Biochemist: The target is a polymer-forming cytoskeletal protein from Methanosarcina, with this sequence: MMSFIKYHPRSNTYVIEKGAFLEEDLILEGNLIVGQDVKFWKNLTVSGRLELGKGSIIQGNVKARSALICAAAKILGSIETVSELVLLDGTWVNVVSCEGDIRVRPGCTLGSVKAGGTLELVGKVAVKRVEPLTKVIIRAE

The starting design is an 86-residue minibinder: FVFAGFKKGDNVKIYQESENVLVIESDKNEVIVDFTDFSKEDKKEFYDFLKEYFKKNNVKYFFEGKMFSKEFKDFEKEMKDIFGNQ

Folding the sequences together gives this model.
Amino acid sequence: MMSFIKYHPRSNTYVIEKGAFLEEDLILEGNLIVGQDVKFWKNLTVSGRLELGKGSIIQGNVKARSALICAAAKILGSIETVSELVLLDGTWVNVVSCEGDIRVRPGCTLGSVKAGGTLELVGKVAVKRVEPLTKVIIRAE
Amino acid sequence: FVFAGFKKGDNVKIYQESENVLVIESDKNEVIVDFTDFSKEDKKEFYDFLKEYFKKNNVKYFFEGKMFSKEFKDFEKEMKDIFGNQ
């Protein structure tokens, strides 16, 4: 167990301290809360919920059951979730996919997006491509 | 506002579900715009963006149903002026 990762067994949740740097793939069975300004050089796979802290950067690809991507975080590869995905203000993600609903807050920049449910875009959001068959809802902040 | 849900060759239906709800749909994608909390300026900006998007991507479209708002009626007129009668 890396010293910057703490485990809480009752909630089956791992917590990564702010500012950590991960050089290898991380695969976790459970939930993961990632602190602010954490950097992942490679891929992240979480069987449960992922919360990616403000300003954190993932160079590789992300898989989770559901995810909350906090403000200004970046995923240079892809993020793939099953039940839902929420992208908070100003996030940058190259490829986004969810079997369920995706909600995107203002200021996000996304390459391609596919939602099995609904893609909700709040305020001004940049999306280069929406893949079929996706239902899109656009509304104000 | 920037997105790419429609392209050349798509047949796009444009209609209002209600005064504040605009629907833009094809056999591939459905876009619902809820104007409830839009400012007048943001609403105009969105319609201007949509006109440019349809023009740039040569999107075929047709209007259907009732026109509940002045902004939508103006948008339809401007689209006909830009593209002629479709």

Where do they meet?

Structural biologist: Along the target's C-terminal strands and loops, from G123 to A140. Binder strand 1 pairs with the backbone of target V125 and V127, and binder strand 4 with that of target V136 and I138. Binder V31, V33 and F46 gather around target I138, while binder F1 and E45 meet target K124. All structures and outcomes here are computed, not measured, so real binding may differ. Each variant is built on and compared with the template, the best design so far.

Biochemist: What does A4R/N29Y/E30V do to the starting design?

Structural biologist: It is predicted to be damaging. In strand 1, R4 makes only glancing contact, as alanine does. Loop residue 29 moves its hydrogen bond from the backbone of target T134 to V130 and lies against V130, E131 and P132, while V30 keeps the strand pairing with target V136. Binder F3 and K28 gain contacts, but V2 loses its backbone bond to target V125, which may outweigh them.

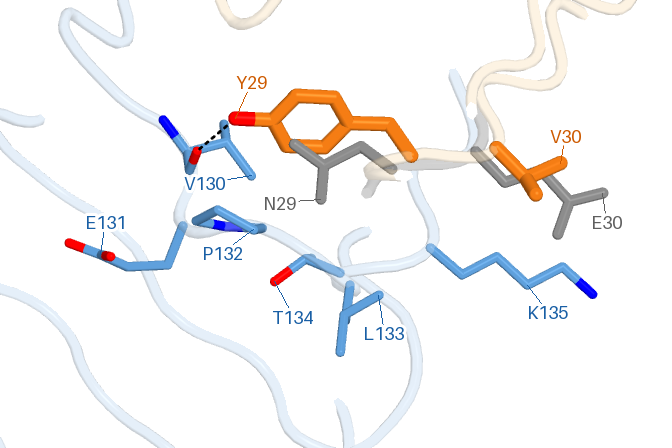
N29Y/E30V beside target V130 to K135, with old side chains in gray, new ones in orange and target residues in blue. Only one of the repeated predictions is pictured each time, with dashes for its possible hydrogen bonds; the discussion ignores those that don't recur across predictions.

Biochemist: And F3D/N29M/V33L?

Structural biologist: Predicted binding is much weaker, and the binder has no reliable placement. In the template, F3 grazes target V127, N29 bonds to the backbone of target T134, and V33 rests on target I138. Methionine cannot make asparagine's hydrogen bond and aspartate brings charge near a nonpolar surface, but the effects cannot be separated.

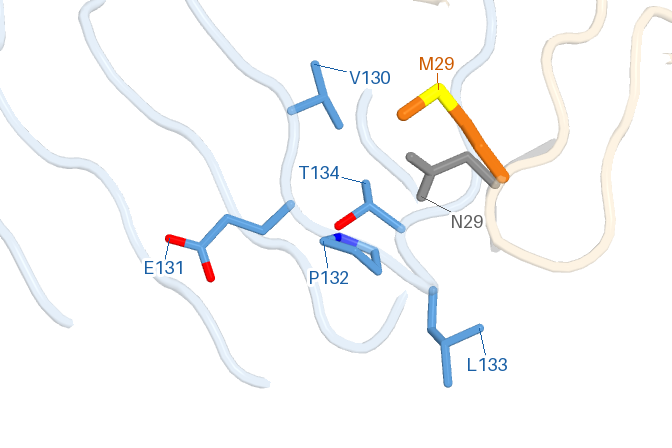
N29M beside target V130 to T134.

Biochemist: What about S18G?

Structural biologist: It is predicted to be neutral. This strand 2 position has no lasting contact with the target as serine or glycine, which may be why. The template keeps serine.

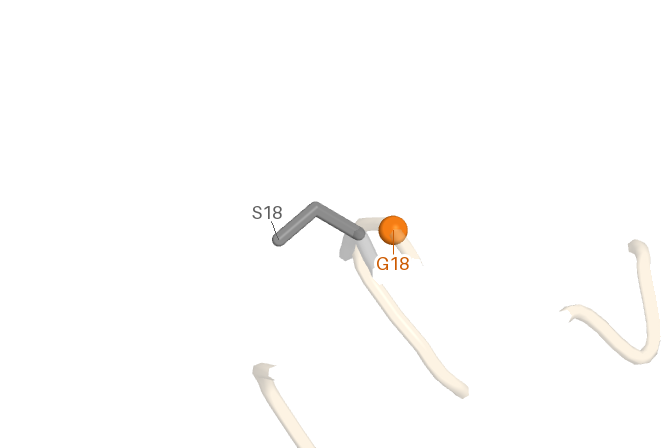
S18G, with no target residue near enough to draw.

Biochemist: How does F1Q/V31I/F38W fare?

Structural biologist: The variant is predicted to be harmful, with an uncertain binding mode. All three positions normally lie against the target: F1 on K124, V31 on V136 and I138, and loop residue F38 on R139 and A140. Losing the first ring or enlarging either of the other side chains could spoil the fit.

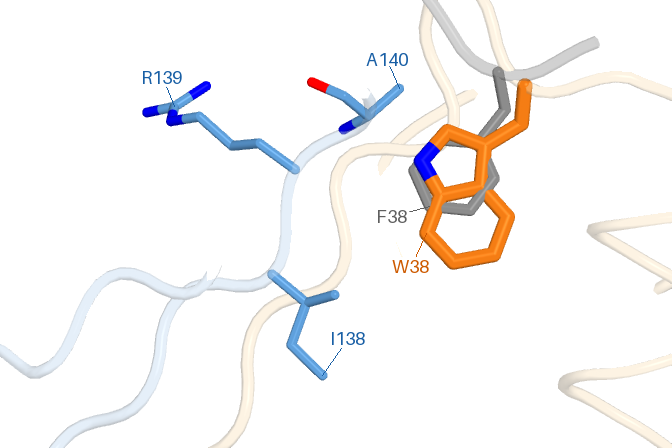
F38W beside target I138, R139 and A140.

Biochemist: What happens with I32E?

Structural biologist: It is predicted to be tolerated, though it is not carried forward. This strand 4 residue bonds to target V136 and I138 through its backbone, which glutamate also does. Binder F3 settles against target V130 and V136 as well, with no net benefit.

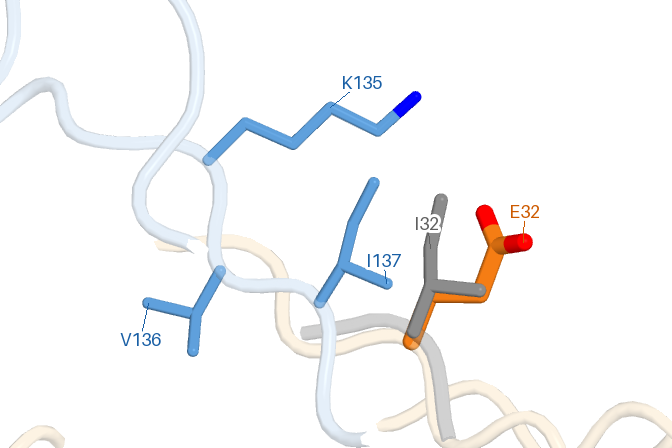
I32E beside target K135, V136 and I137.

Biochemist: And F1L?

Structural biologist: It is predicted to be strongly deleterious, leaving no dependable docking position. The N-terminal phenylalanine lies against target K124. A flat aromatic ring can engage both the hydrocarbon chain and the charge of a lysine, so hydrophobicity alone may not be enough here.

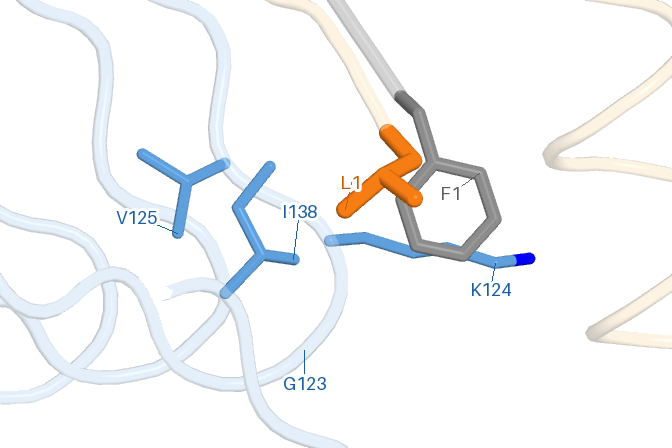
F1L beside target G123, K124, V125 and I138.

Biochemist: What comes of V2I/E30S/F38M?

Structural biologist: Predicted binding is weaker. I2 keeps the backbone bond to target V125 and leans on A126, but loses the bond to V127. S30 still pairs with target V136. M38 retains target A140 but gives up R139. Binder F3 and A4 gain some packing, apparently too little to compensate, and no one substitution can be blamed.

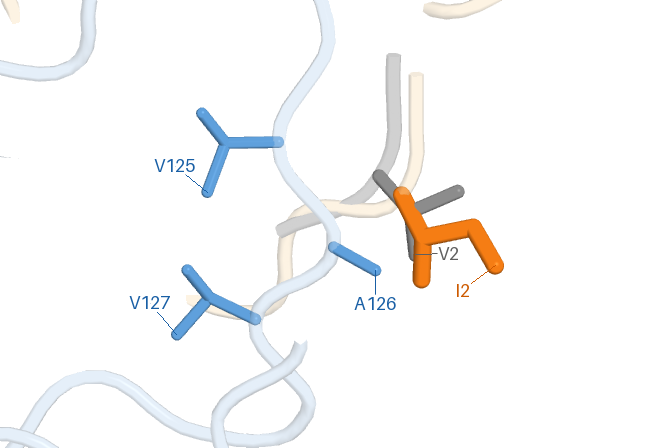
V2I beside target V125, A126 and V127.

Biochemist: How about K28V/V33W/D42V?

Structural biologist: That is predicted to be very damaging, and the complex is poorly defined. In the template, loop residue K28 skims target P132 to T134, and D42 in helix 1 just reaches target K124. V33 sits against target I138, where tryptophan may be too bulky, although removing the two charges could also matter.

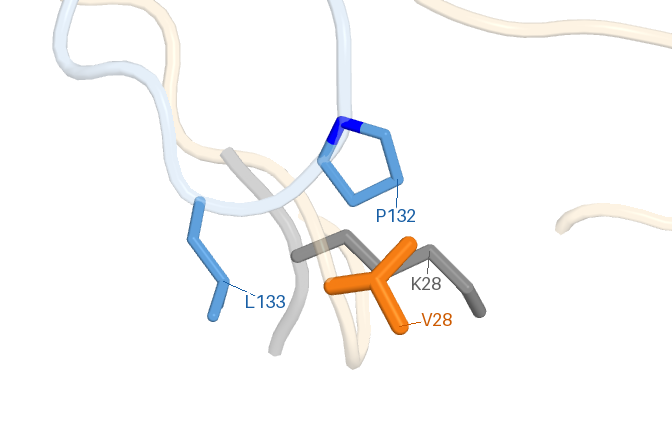
K28V beside target P132 and L133.

Biochemist: And E30S/F38M/E64F?

Structural biologist: It is predicted to be deleterious, with no trustworthy arrangement to inspect. In the template, E30 pairs with target V136, F38 covers target R139 and A140, and E64 in strand 5 has no steady partner on the target. Both variants containing E30S/F38M lose ground, which casts suspicion on that pair without isolating either substitution.

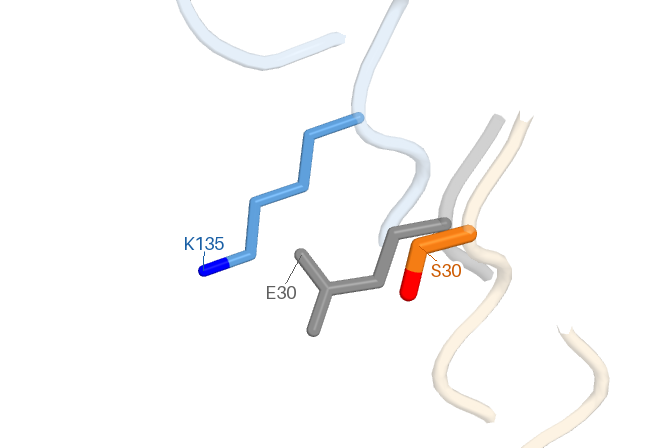
E30S beside target K135.

Biochemist: What does V2D/N29D/D34E do?

Structural biologist: Predicted binding is far weaker, and the new contacts cannot be read with confidence. The original residues all bond to target backbone: V2 at V125 and V127, N29 at T134, and D34 at I138. Aspartate is a poor strand former and might loosen strand 1, though the other substitutions could contribute.

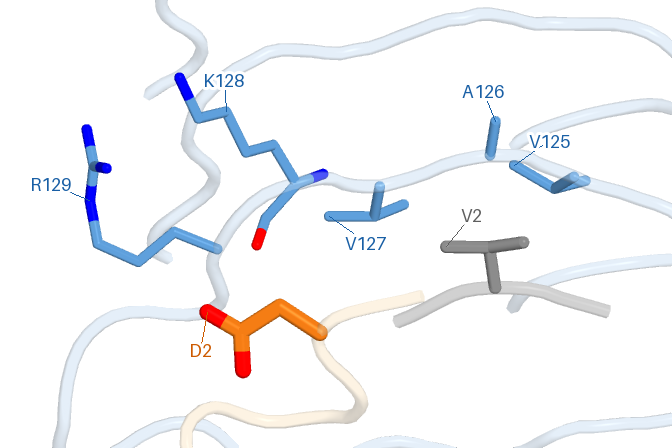
V2D beside target V125 to R129, with the variant laid onto the earlier design's pose.

Biochemist: What about D42A?

Structural biologist: It is predicted to be harmful. The aspartate only brushes target K124, and alanine loses even that. Opposite charges attract without close packing, so this helix position may contribute more than its light contact suggests.

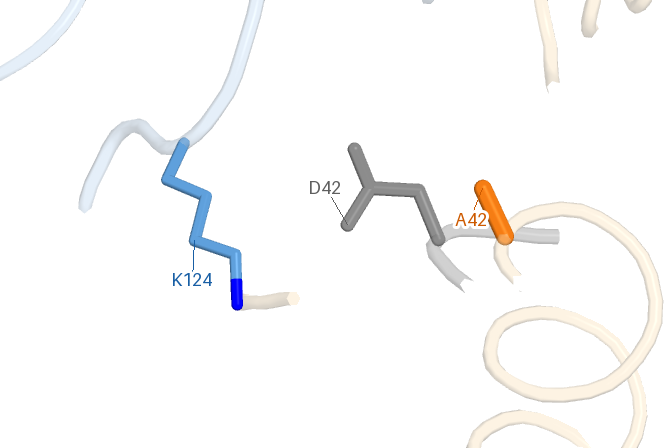
D42A beside target K124.

Biochemist: And V31E/F38A/F46W?

Structural biologist: The combination is predicted to be severely damaging, with no settled binding mode. It puts a charge where V31 meets target V136 and I138, removes the ring lying on target R139 and A140, and enlarges the helix 1 residue touching I138. Any of these could disrupt the packing.

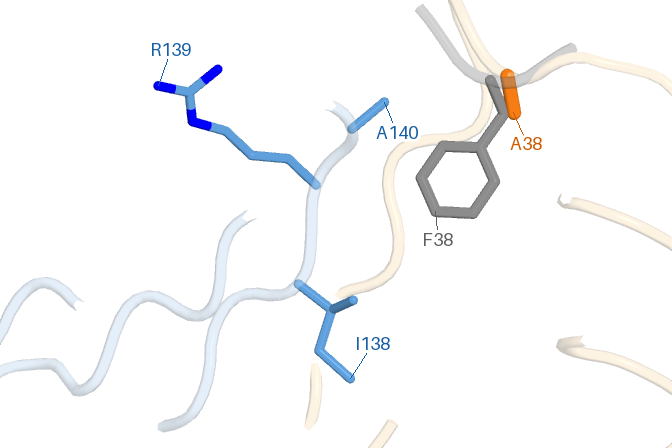
F38A beside target I138, R139 and A140, with the variant laid onto the earlier design's pose.

Biochemist: How does F46L fare?

Structural biologist: Predicted binding is much weaker, and the binder's position becomes uncertain. F46 reaches from helix 1 to target I138. Leucine is also nonpolar but shorter, so it may leave a gap there or support the binder's own core less well.

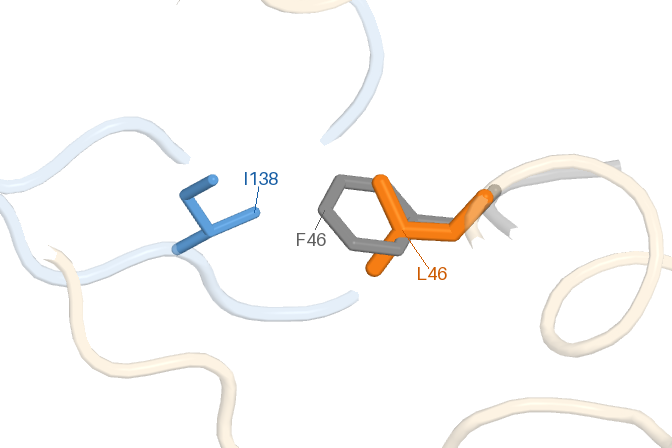
F46L beside target I138.

Biochemist: What happens with D37V?

Structural biologist: It is predicted to be highly deleterious, and no clear complex emerges. This loop aspartate has only marginal contact with target A140, so the contacts do not explain the result. It may help shape the loop that carries binder F38.

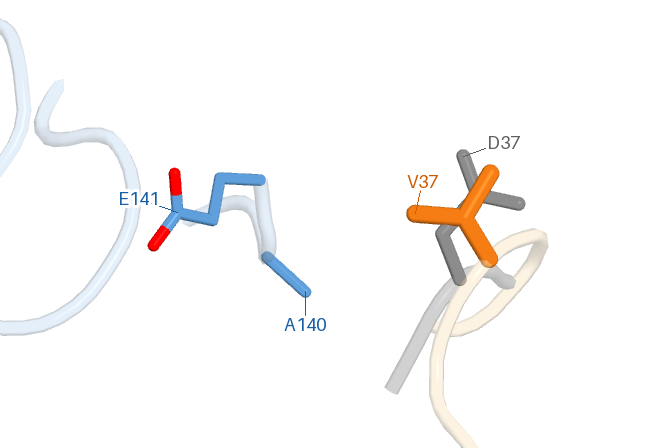
D37V beside target A140 and E141.

Biochemist: And F3R?

Structural biologist: It is predicted to be very harmful, without a reliable placement. The faint contact between F3 and target V127 hardly accounts for that. Perhaps strand 1 needs a nonpolar side chain here, which would also fit the result for the variant containing F3D.

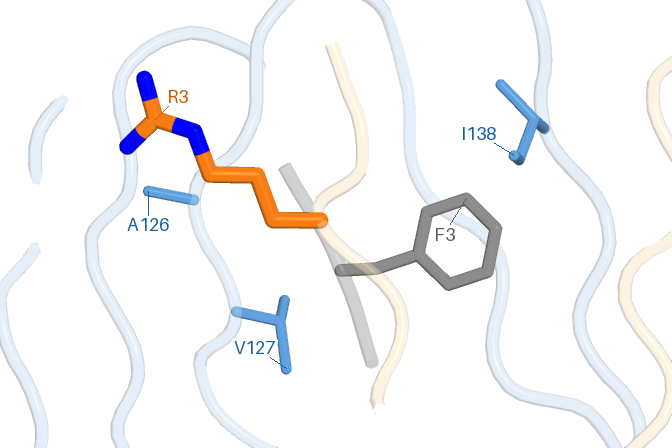
F3R beside target A126, V127 and I138.

Biochemist: What comes of F1Y/K28V/F38I?

Structural biologist: Predicted binding is far weaker, and where the binder sits is unclear. Tyrosine adds a hydroxyl to the ring on target K124, valine shortens the loop residue near target P132 to T134, and isoleucine removes the ring on target R139 and A140. Every variant that replaces F38 fares worse, but each carries other substitutions too.

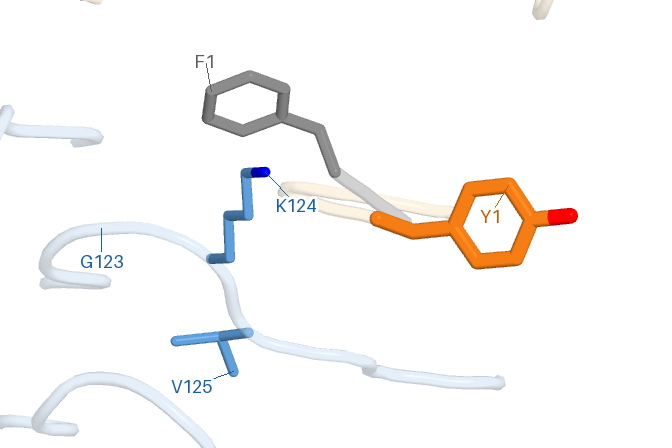
F1Y beside target G123, K124 and V125.

Biochemist: What about G5A?

Structural biologist: It is predicted to be highly advantageous, and this variant becomes the template. Glycine, in the loop after strand 1, scarcely reaches target V130, whereas alanine rests against it. Neighboring binder A4 also gains a backbone hydrogen bond to target V127. The methyl group probably adds nonpolar contact while restricting a flexible backbone, helping the strand pairing extend.

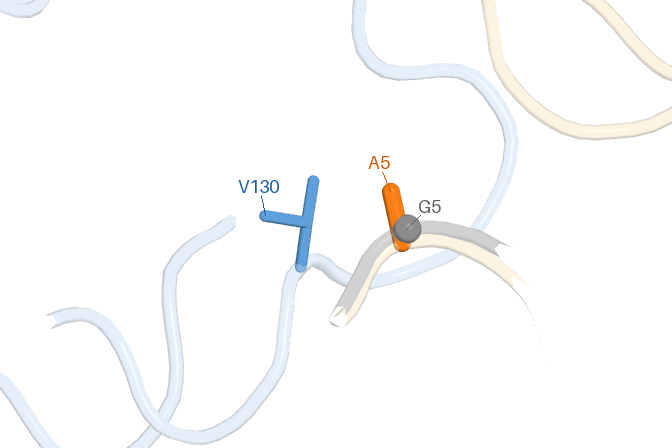
G5A beside target V130.

Biochemist: And V2S?

Structural biologist: It is predicted to be harmless but brings no gain, so the template keeps valine. Both residues bond to the backbone of target V125 and V127 and lie against target A126. Main-chain pairing is probably this position's chief role, and serine preserves it.

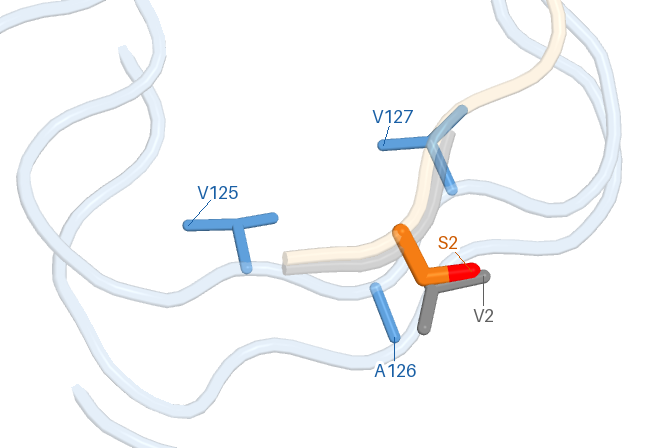
V2S beside target V125, A126 and V127.

Biochemist: How does V2S/I24L/E30V fare?

Structural biologist: It is predicted to be beneficial, and all three substitutions join the template. S2 retains valine's contacts with target V125 to V127. Position 24, in strand 3, has no lasting target contact before or after, and V30 pairs with target T134 and V136 as glutamate does. These unchanged contacts do not explain the gain. Since V2S alone is neutral, valine's preference for strands or a better internal fit of leucine may help. Neither is isolated, though, and E30V also appears in the damaging A4R/N29Y/E30V.

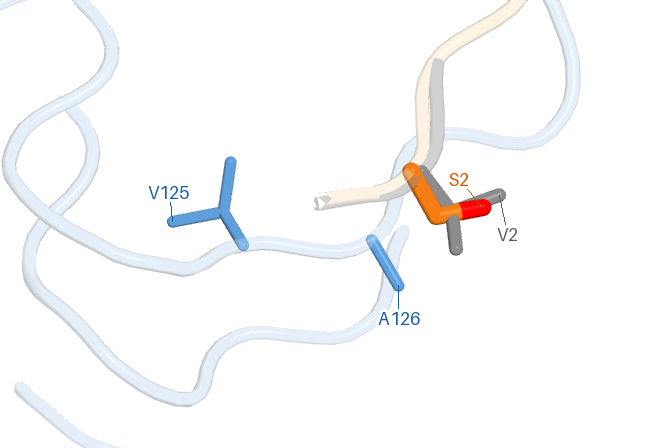
V2S beside target V125 and A126.

Biochemist: Which design is best overall?

Structural biologist: The one carrying V2S/G5A/I24L/E30V, which has a confidently modelled interface and much stronger predicted binding than the start. Its sequence is: FSFAAFKKGDNVKIYQESENVLVLESDKNVVIVDFTDFSKEDKKEFYDFLKEYFKKNNVKYFFEGKMFSKEFKDFEKEMKDIFGNQ

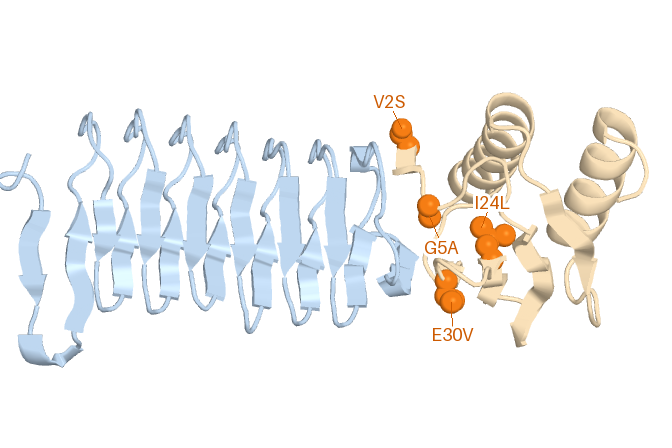
The whole final complex, with the target in pale blue, the binder in pale orange and the side chains that differ from the start as orange spheres.

Biochemist: So what does this target want from a binder?

Structural biologist: The predictions favor backbone pairing along two stretches. Binder positions 2 and 4 bond to target V125, V127 and V130, and positions 30, 32 and 34 to target T134, V136 and I138, with binder N29 adding bonds to target V130 and T134. Side chains have some freedom where the pairing survives, as serine at 2 and glutamate at 32 show.

They also favor a nonpolar cluster of binder F3, V31, V33 and F46 around target I138, and alanine over glycine at position 5, against target V130. Target K124 is best served by phenylalanine at position 1 and salt bridges from binder D42 and E45, while binder F38 covers target R139 and A140.

The predictions argue against trading the rings at 1 or 46 for leucine, putting a charge at 3, or removing the aspartates at 37 and 42. Enlarging V31 or V33 and replacing N29 or F38 also look unfavorable, though that evidence comes only from combined substitutions.